User: The target is a DUF167 domain-containing protein: MMVRNEYASQLTACVKDNRVHVKAKPNARKTAINKIEDGVVYIDVAAPPEDGKANDEIERFLSKATGKRASIKSGFTGKEKTILLS

The starting nanobody, numbered sequentially, is: QVQLVESGGGLVQTGGSLRLSCAASGRTFIIKAMGWFRQAPGKEREFVSSIHLYYGKTFYANSVKGRFTISRDNAKNTVYLQMNSLKAEDTAVYYCAAKDGWSGGIRLESDVDYWGQGTQVTVSS

Predicted structure:
Amino acid sequence: MMVRNEYASQLTACVKDNRVHVKAKPNARKTAINKIEDGVVYIDVAAPPEDGKANDEIERFLSKATGKRASIKSGFTGKEKTILLS
Amino acid sequence: QVQLVESGGGLVQTGGSLRLSCAASGRTFIIKAMGWFRQAPGKEREFVSSIHLYYGKTFYANSVKGRFTISRDNAKNTVYLQMNSLKAEDTAVYYCAAKDGWSGGIRLESDVDYWGQGTQVTVSS
């Protein structure tokens, strides 16, 4: 598993209607879940925000972490995003 | 999987106009950019135009700037190519193209993840 096990069950608990709400912090040294609070997954993202690079990294990370296809459904230009897991 | 279906090709006289459509179906939420390439008889397929479906940024080959306009209707998962002031040089099979992923856009064949089957455009005098 590519994601550290300490968040695996908490991440699964945040999924509702095949969606998870995230808040992204770009330009991090590595991509990792920072914390999970009130059903929101806070993600440090090892990519710059411009040119869709942070979005690609978020989708890559969550796809690996969940074993599903992660796709940003809303918030594609903002830090707060809704992710569809299909 | 994404499927692309082109329509709107045909025969038109020099100076005329055509509007091509490309409808995407299947897992359409994964594609982030769409565009058009064309291949004339005996030539390599070349880039025509593209649009990012979320950011709205457009690109055009120099040979079509000012004559062709790409647009999108995200509710229909469809992009359009309005082709005005058509010339004999525009005769080609026009292929719809789509890209998975947010970063970059479509400018080269290597950017393309999904292709349509093509629609013939013939410009006669």
């Amino acid at each position: 598993m590519m994601v550290r096990n300490e968040y695996a069950s908490q991440l699964t608990a945040c999924v509702k209607d095949n969606r998870v709400h995230v808040k992204a912090k770009p330009n991090a040294r590595k991509t990792a879940i920072n914390k999970i609070e009130d059903g929101v997954v806070y993600i440090d993202v090892a990519a710059p925000p411009e040119d869709g690079k942070a979005n690609d990294e978020i989708e890559r990370f969550l796809s690996k972490a969940t074993g599903k296809r992660a796709s940003i459904k809303s918030g594609f230009t903002g830090k707060e995003k809704t992710i569809l897991l299909s | 999987q994404v499927q692309l279906v082109e329509s709107g090709g045909g025969l038109v006289q020099t100076g005329g106009s055509l509007r091509l459509s490309c409808a995407a179906s299947g897992r359409t939420f994964i594609i982030k950019a769409m565009g058009w390439f064309r291949q004339a008889p005996g030539k390599e397929r070349e880039f025509v135009s593209s649009i990012h479906l979320y950011y709205g940024k457009t690109f055009y080959a120099n040979s079509v700037k000012g004559r062709f306009t790409i647009s999108r209707d995200n509710a229909k998962n469809t992009v359009y190519l309005q082709m005005n002031s058509l010339k004999a040089e525009d005769t080609a099979v026009y292929y719809c193209a789509a890209k998975d992923g947010w970063s970059g856009g479509i400018r080269l064949e290597s950017d393309v993840d999904y292709w349509g089957q093509g629609t013939q455009v013939t410009v006669s005098s």

Nothing here is measured: structures and outcomes alike are predictions.

The first step swaps the binder's Gly101 to Tyr, in CDR3. What happens?

Model: This is predicted to boost binding, and it becomes the baseline. Like glycine, tyrosine only grazes target Asp56, but the binder's Ser103 trades a hydrogen bond to target Asp51 for another to Asp56, while binder Gly104 gains one to Asp51. The benefit may be indirect.

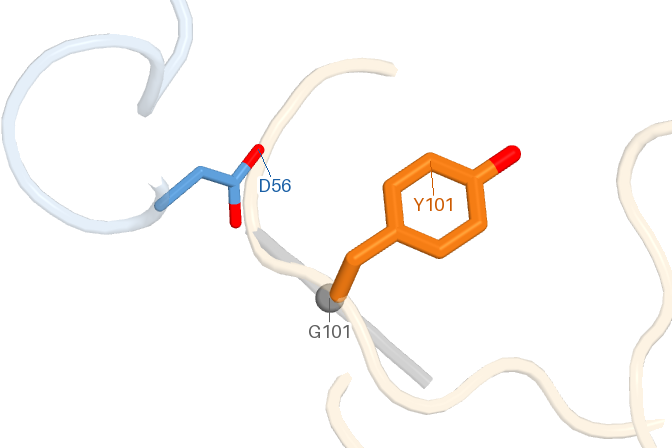
Gly101 to Tyr beside Asp56, with the old side chain gray, the new orange and target residues blue. Dashes in these pictures mark polar contacts in a single prediction; the text follows the consensus of the predictions, so the two can differ.

User: What about Phe29 to Thr, Tyr54 to Thr, Trp102 to Tyr and Gly104 to Thr?

Model: Predicted binding diminishes sharply, so the baseline stays. The variant cannot be placed reliably. Trp102 lies against target Gly52, Asn55, Glu59, Ile72 and Phe76, which a smaller ring may cover poorly.

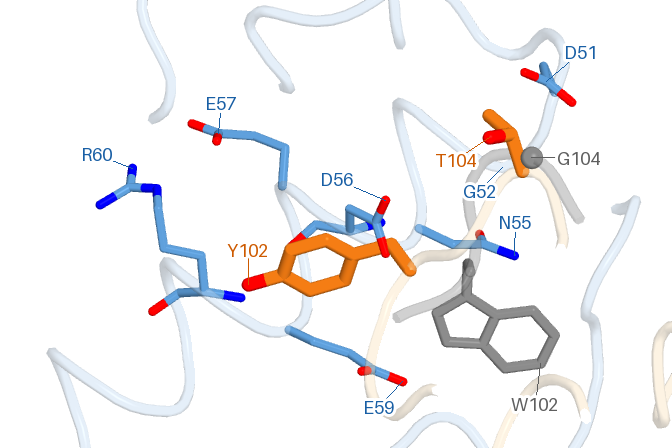
Trp102 to Tyr and Gly104 to Thr, overlaid on the baseline pose near target Asp51 and Glu59.

User: And Trp102 to Asn, Ser103 to His and Gly104 to Tyr?

Model: Together they are predicted to diminish binding greatly. The original trio hydrogen-bonds to target Asp51, Asp56 and Glu59; the new arrangement is uncertain, and no single swap can be blamed.

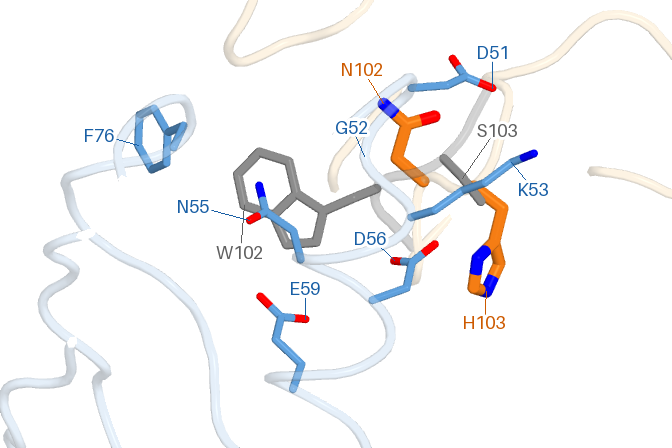
Trp102 to Asn and Ser103 to His, overlaid near target Asp51 and Asp56.

User: Next come Arg27 to Gln, Lys32 to Arg and Tyr101 to Phe.

Model: Expect much diminished binding, with no trustworthy pose. In CDR1, Arg27 hydrogen-bonds to target Ser86 and Lys32 forms a salt bridge with target Glu59. Arginine keeps that charge, so the old contacts offer no clear explanation.

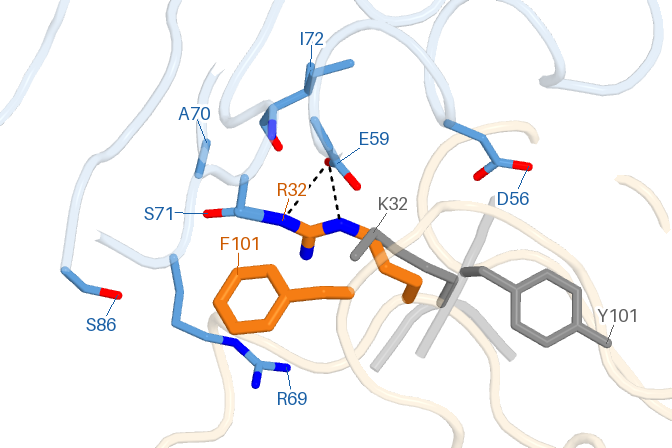
Lys32 to Arg and Tyr101 to Phe near target Glu59 and Asp56.

User: What does Ser103 to His do alone?

Model: Predicted binding is about unchanged, and the baseline keeps serine. Histidine gives up one hydrogen bond to target Asp56 but gains bonds to target Asp51, plausibly an even trade.

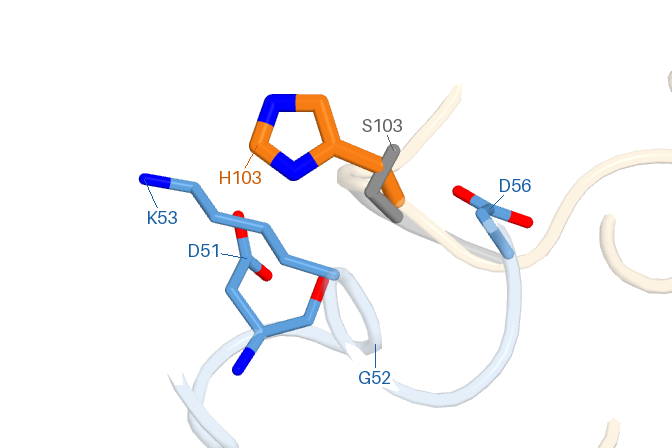
Ser103 to His among target Asp51, Lys53 and Asp56.

User: How about Arg27 to Glu, Tyr54 to Leu, Asp100 to Glu and Trp102 to Thr?

Model: A large drop in binding is predicted, with the pose unresolved. Glutamate could preserve Asp100's salt bridge to target Arg69, but threonine seems too small to replace tryptophan.

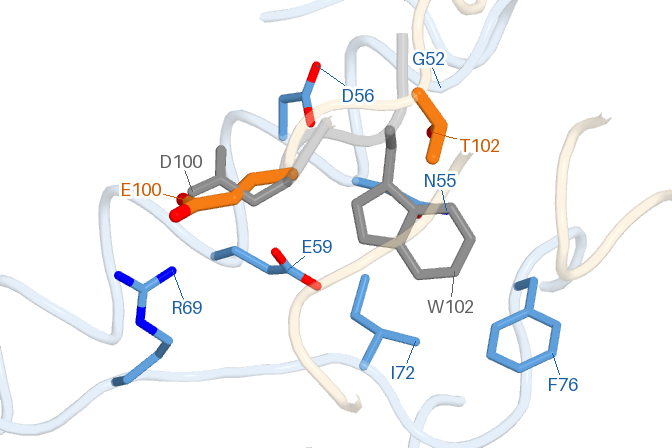
Trp102 to Thr and Asp100 to Glu, overlaid near target Ile72 and Arg69.

User: Then Arg27 to Lys, Ile30 to Arg, Lys32 to Arg and Ser103 to His?

Model: These are predicted to boost binding greatly, and all four enter the baseline. Lys27 makes no lasting contact, while Arg30 takes over the hydrogen bond to target Ser86 and, like isoleucine, rests against target Arg69, despite their shared charge. Arg32 keeps the bridge to target Glu59, His103 bonds to target Asp51, and binder Tyr55 gains a bond to target Gly52. Histidine alone was neutral, suggesting that the CDR1 swaps contribute.

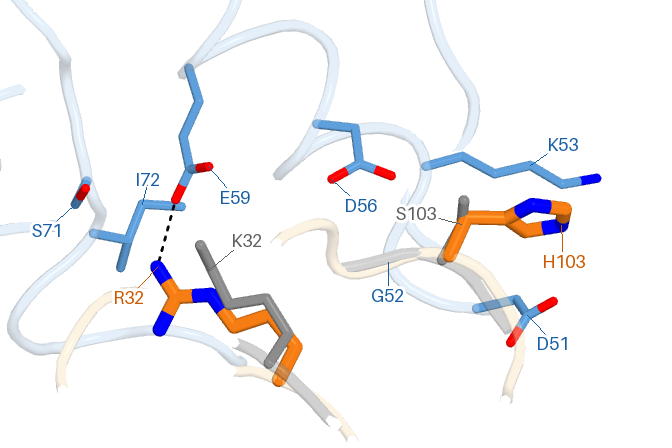
Ser103 to His and Lys32 to Arg near target Asp51 and Glu59.

User: What follows from Phe29 to Tyr, Arg32 to Asn and Tyr55 to Asn?

Model: Modelled binding diminishes steeply. No dependable structure emerges, but asparagine cannot form Arg32's salt bridge, and tyrosine adds a polar group where Phe29 meets target Ser71 and Leu84.

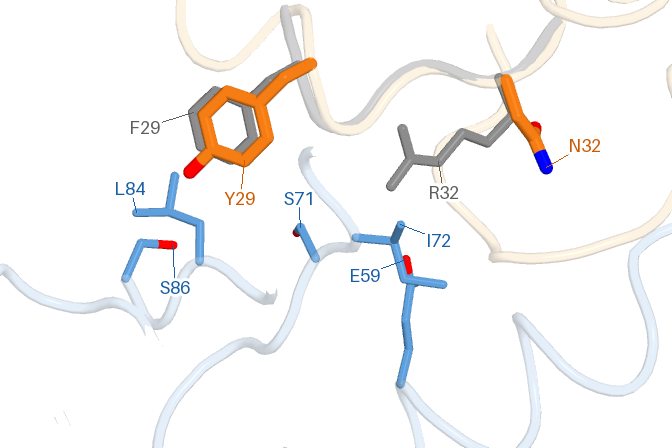
Phe29 to Tyr and Arg32 to Asn, overlaid near target Leu84 and Glu59.

User: And Arg32 to Glu, Tyr54 to Phe and Tyr55 to Arg?

Model: The set is predicted to diminish binding severely. Its placement is unclear, though Glu32 might repel target Glu59, and Tyr55's ring no longer exists to meet target Phe76.

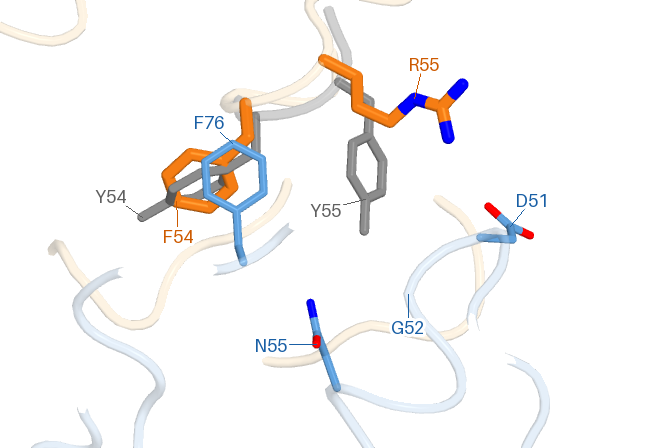
Tyr55 to Arg and Tyr54 to Phe, overlaid near target Gly52 and Phe76.

User: Consider Arg30 to Tyr, Tyr54 to Ala and Tyr55 to His.

Model: Binding is expected to diminish markedly, with no settled pose. Both CDR2 tyrosines lean on target Phe76, and smaller side chains may leave it exposed.

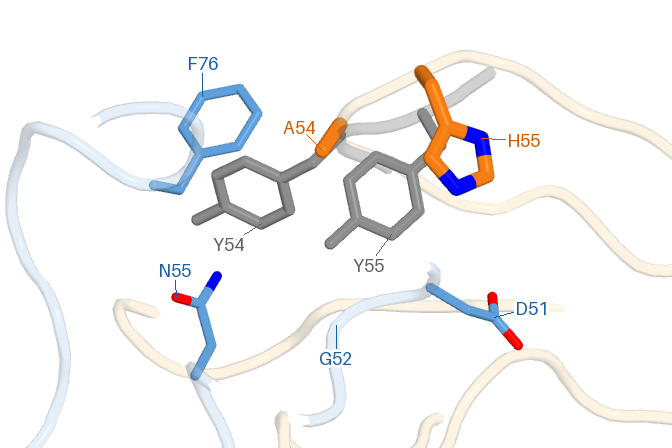
Tyr55 to His and Tyr54 to Ala, overlaid near target Phe76.

User: What of Arg32 to Val, Tyr54 to Leu, Asp100 to Leu and Tyr101 to Phe?

Model: The prediction is heavily diminished binding and an undetermined pose. Hydrocarbon side chains cannot sustain the salt bridges to target Glu59 and Arg69, though either bridge's importance is unclear.

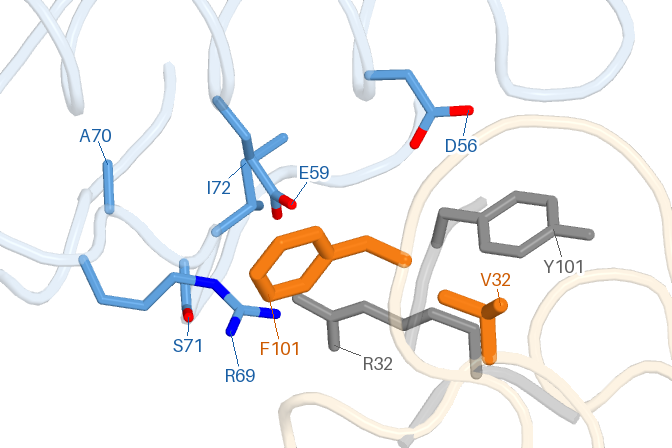
Tyr101 to Phe and Arg32 to Val, overlaid near target Asp56 and Glu59.

User: And Tyr54 to Phe by itself?

Model: It is predicted to diminish binding greatly, leaving no reliable placement. Only a hydroxyl goes, and the ring that meets target Phe76 remains, so the contacts do not explain this.

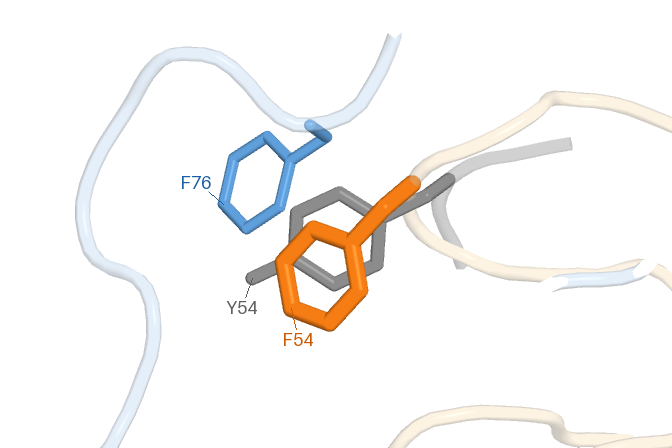
Tyr54 to Phe beside target Phe76.

User: Next are Arg30 to Ile, Tyr101 to Gly and His103 to Arg.

Model: Computed binding diminishes substantially. The geometry is uncertain, but isoleucine cannot repeat Arg30's bond to target Ser86, and Arg103 might clash in charge with target Lys53.

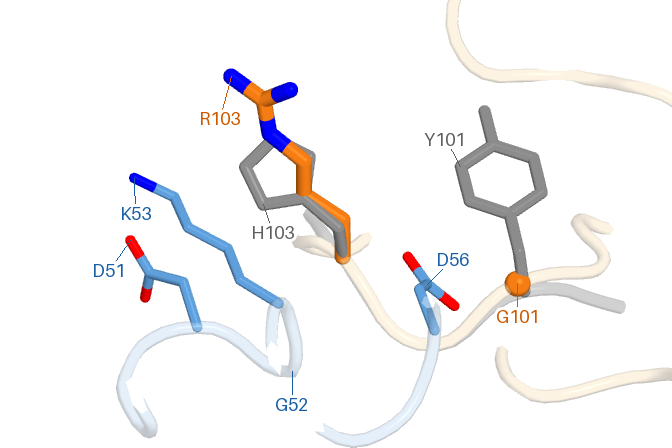
His103 to Arg and Tyr101 to Gly near target Asp51, Lys53 and Asp56.

User: How do Phe29 to Val, Tyr55 to Lys and Trp102 to Tyr fare?

Model: They are predicted to diminish binding sharply, without a credible pose. Aromatic surface shrinks against target Leu84, Phe76 and Ile72, and tyrosine may miss tryptophan's hydrogen bond to target Glu59.

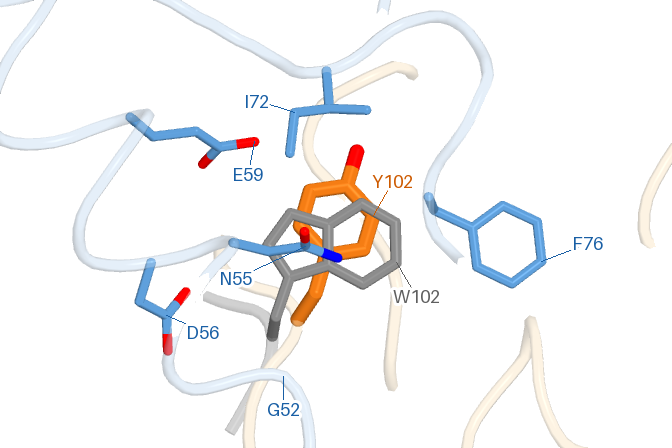
Trp102 to Tyr, overlaid near target Glu59, Ile72 and Phe76.

User: What about Arg30 to Ile, Asp100 to Gly, Trp102 to Gly and His103 to Arg?

Model: Far weaker binding is predicted, and the new contacts are unknown. Glycines remove tryptophan's broad contact surface and probably loosen CDR3.

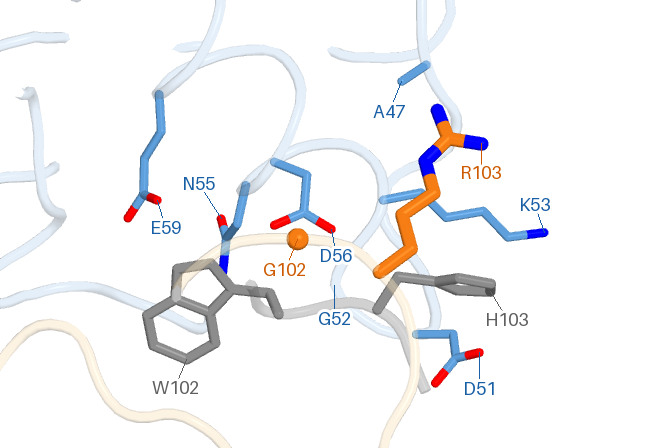
Trp102 to Gly and His103 to Arg, overlaid near target Asp51 and Asn55.

User: And Asp100 to Gln, Trp102 to Gln and His103 to Asn?

Model: Predicted binding diminishes drastically, with the docking in doubt. Amides can hydrogen-bond, but likely cannot match tryptophan's flat face against target Ile72 and Phe76.

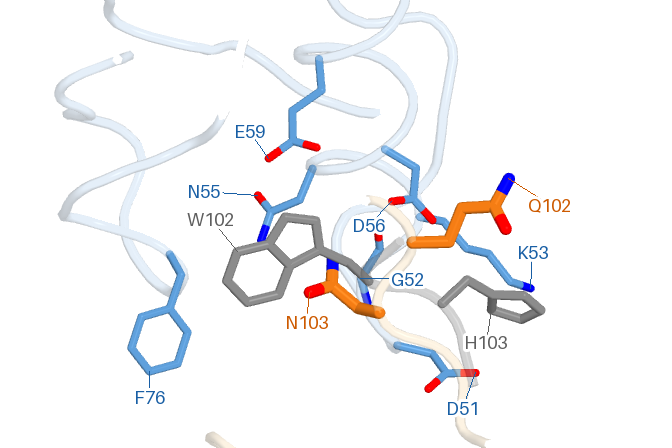
His103 to Asn and Trp102 to Gln, overlaid near target Asp51 and Phe76.

User: Then Phe29 to Asn, Tyr54 to Val, Tyr55 to Glu and Asp100 to Glu?

Model: These are expected to diminish binding greatly, and no firm pose results. Losing the rings that cover target Leu84 and Phe76 is a plausible cause.

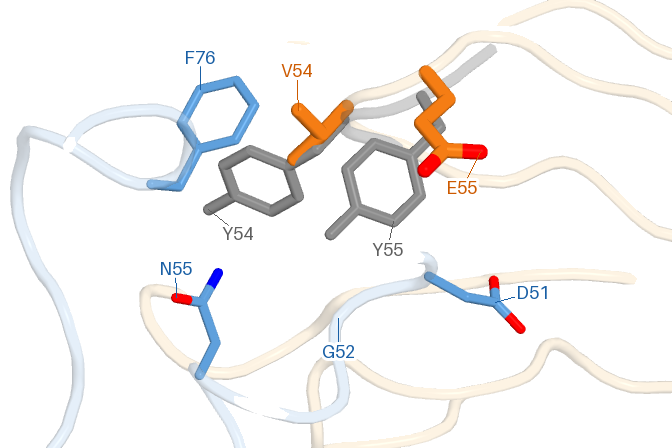
Tyr55 to Glu and Tyr54 to Val, overlaid near target Phe76.

User: What happens with Tyr54 to Phe, Asp100 to Ser and Tyr101 to Leu?

Model: The trio is predicted to boost binding and joins the baseline. Leu101 sits against target Asp56, which tyrosine only brushed, and Phe54 still meets target Phe76. Ser100 gives up the salt bridge to target Arg69, and binder Tyr55 loses its bond to target Gly52. Since Phe54 alone fared badly, its effect apparently depends on the accompanying swaps.

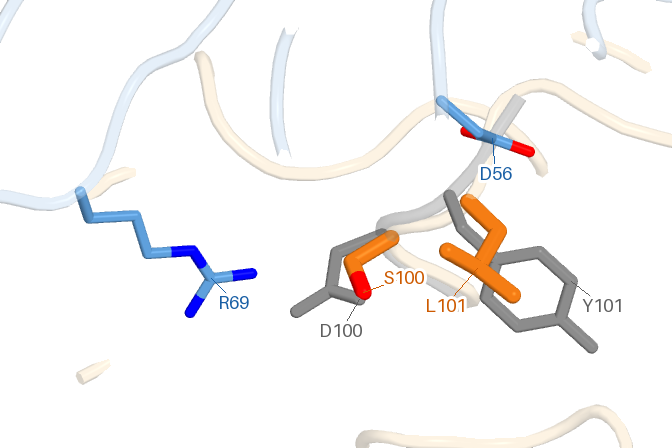
Asp100 to Ser and Tyr101 to Leu near target Arg69 and Asp56.

User: And Arg30 to Asp?

Model: A large loss of binding is predicted, so arginine stays. Aspartate replaces the like-charge pairing with a salt bridge to target Arg69 and bonds to target Ser71, but loses the bond to target Ser86. That loss may matter, though the contacts alone hardly explain the drop.

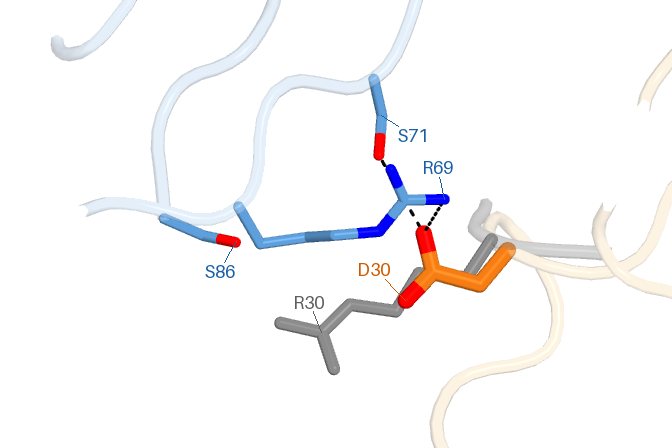
Arg30 to Asp among target Arg69, Ser71 and Ser86.

User: Which design is best overall, and what does this target want?

Model: The baseline from step 18, predicted to bind far better than the start, carries Lys27, Arg30, Arg32, Phe54, Ser100, Leu101 and His103: QVQLVESGGGLVQTGGSLRLSCAASGKTFRIRAMGWFRQAPGKEREFVSSIHLFYGKTFYANSVKGRFTISRDNAKNTVYLQMNSLKAEDTAVYYCAAKSLWHGGIRLESDVDYWGQGTQVTVSS

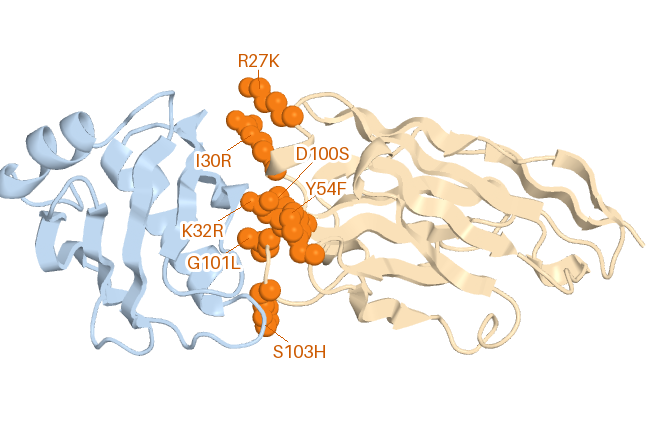
The final complex, target pale blue and binder pale orange, with changed side chains as orange spheres.

The predictions favor a large aromatic at binder position 102, where tryptophan covers target Gly52, Asn55, Ile72 and Phe76 and hydrogen-bonds to Asp56 and Glu59. Around it, they favor snug leucine at 101 against target Asp56, and hydrogen bonds from His103 and Gly104 to target Asp51. Binder positions 54 and 55 suit aromatic rings against target Phe76, as does 29 against target Leu84. In CDR1, a positive charge at 32 pairs with target Glu59, and arginine at 30 reaches target Ser86.

They disfavor shrinking Trp102, replacing Phe29 or Tyr55, and removing the charge at 32, although those swaps only come in groups. Charge pairing with target Arg69 is an unreliable guide: the bridge from binder position 100 is dispensable in the final design, and aspartate at 30 is best avoided.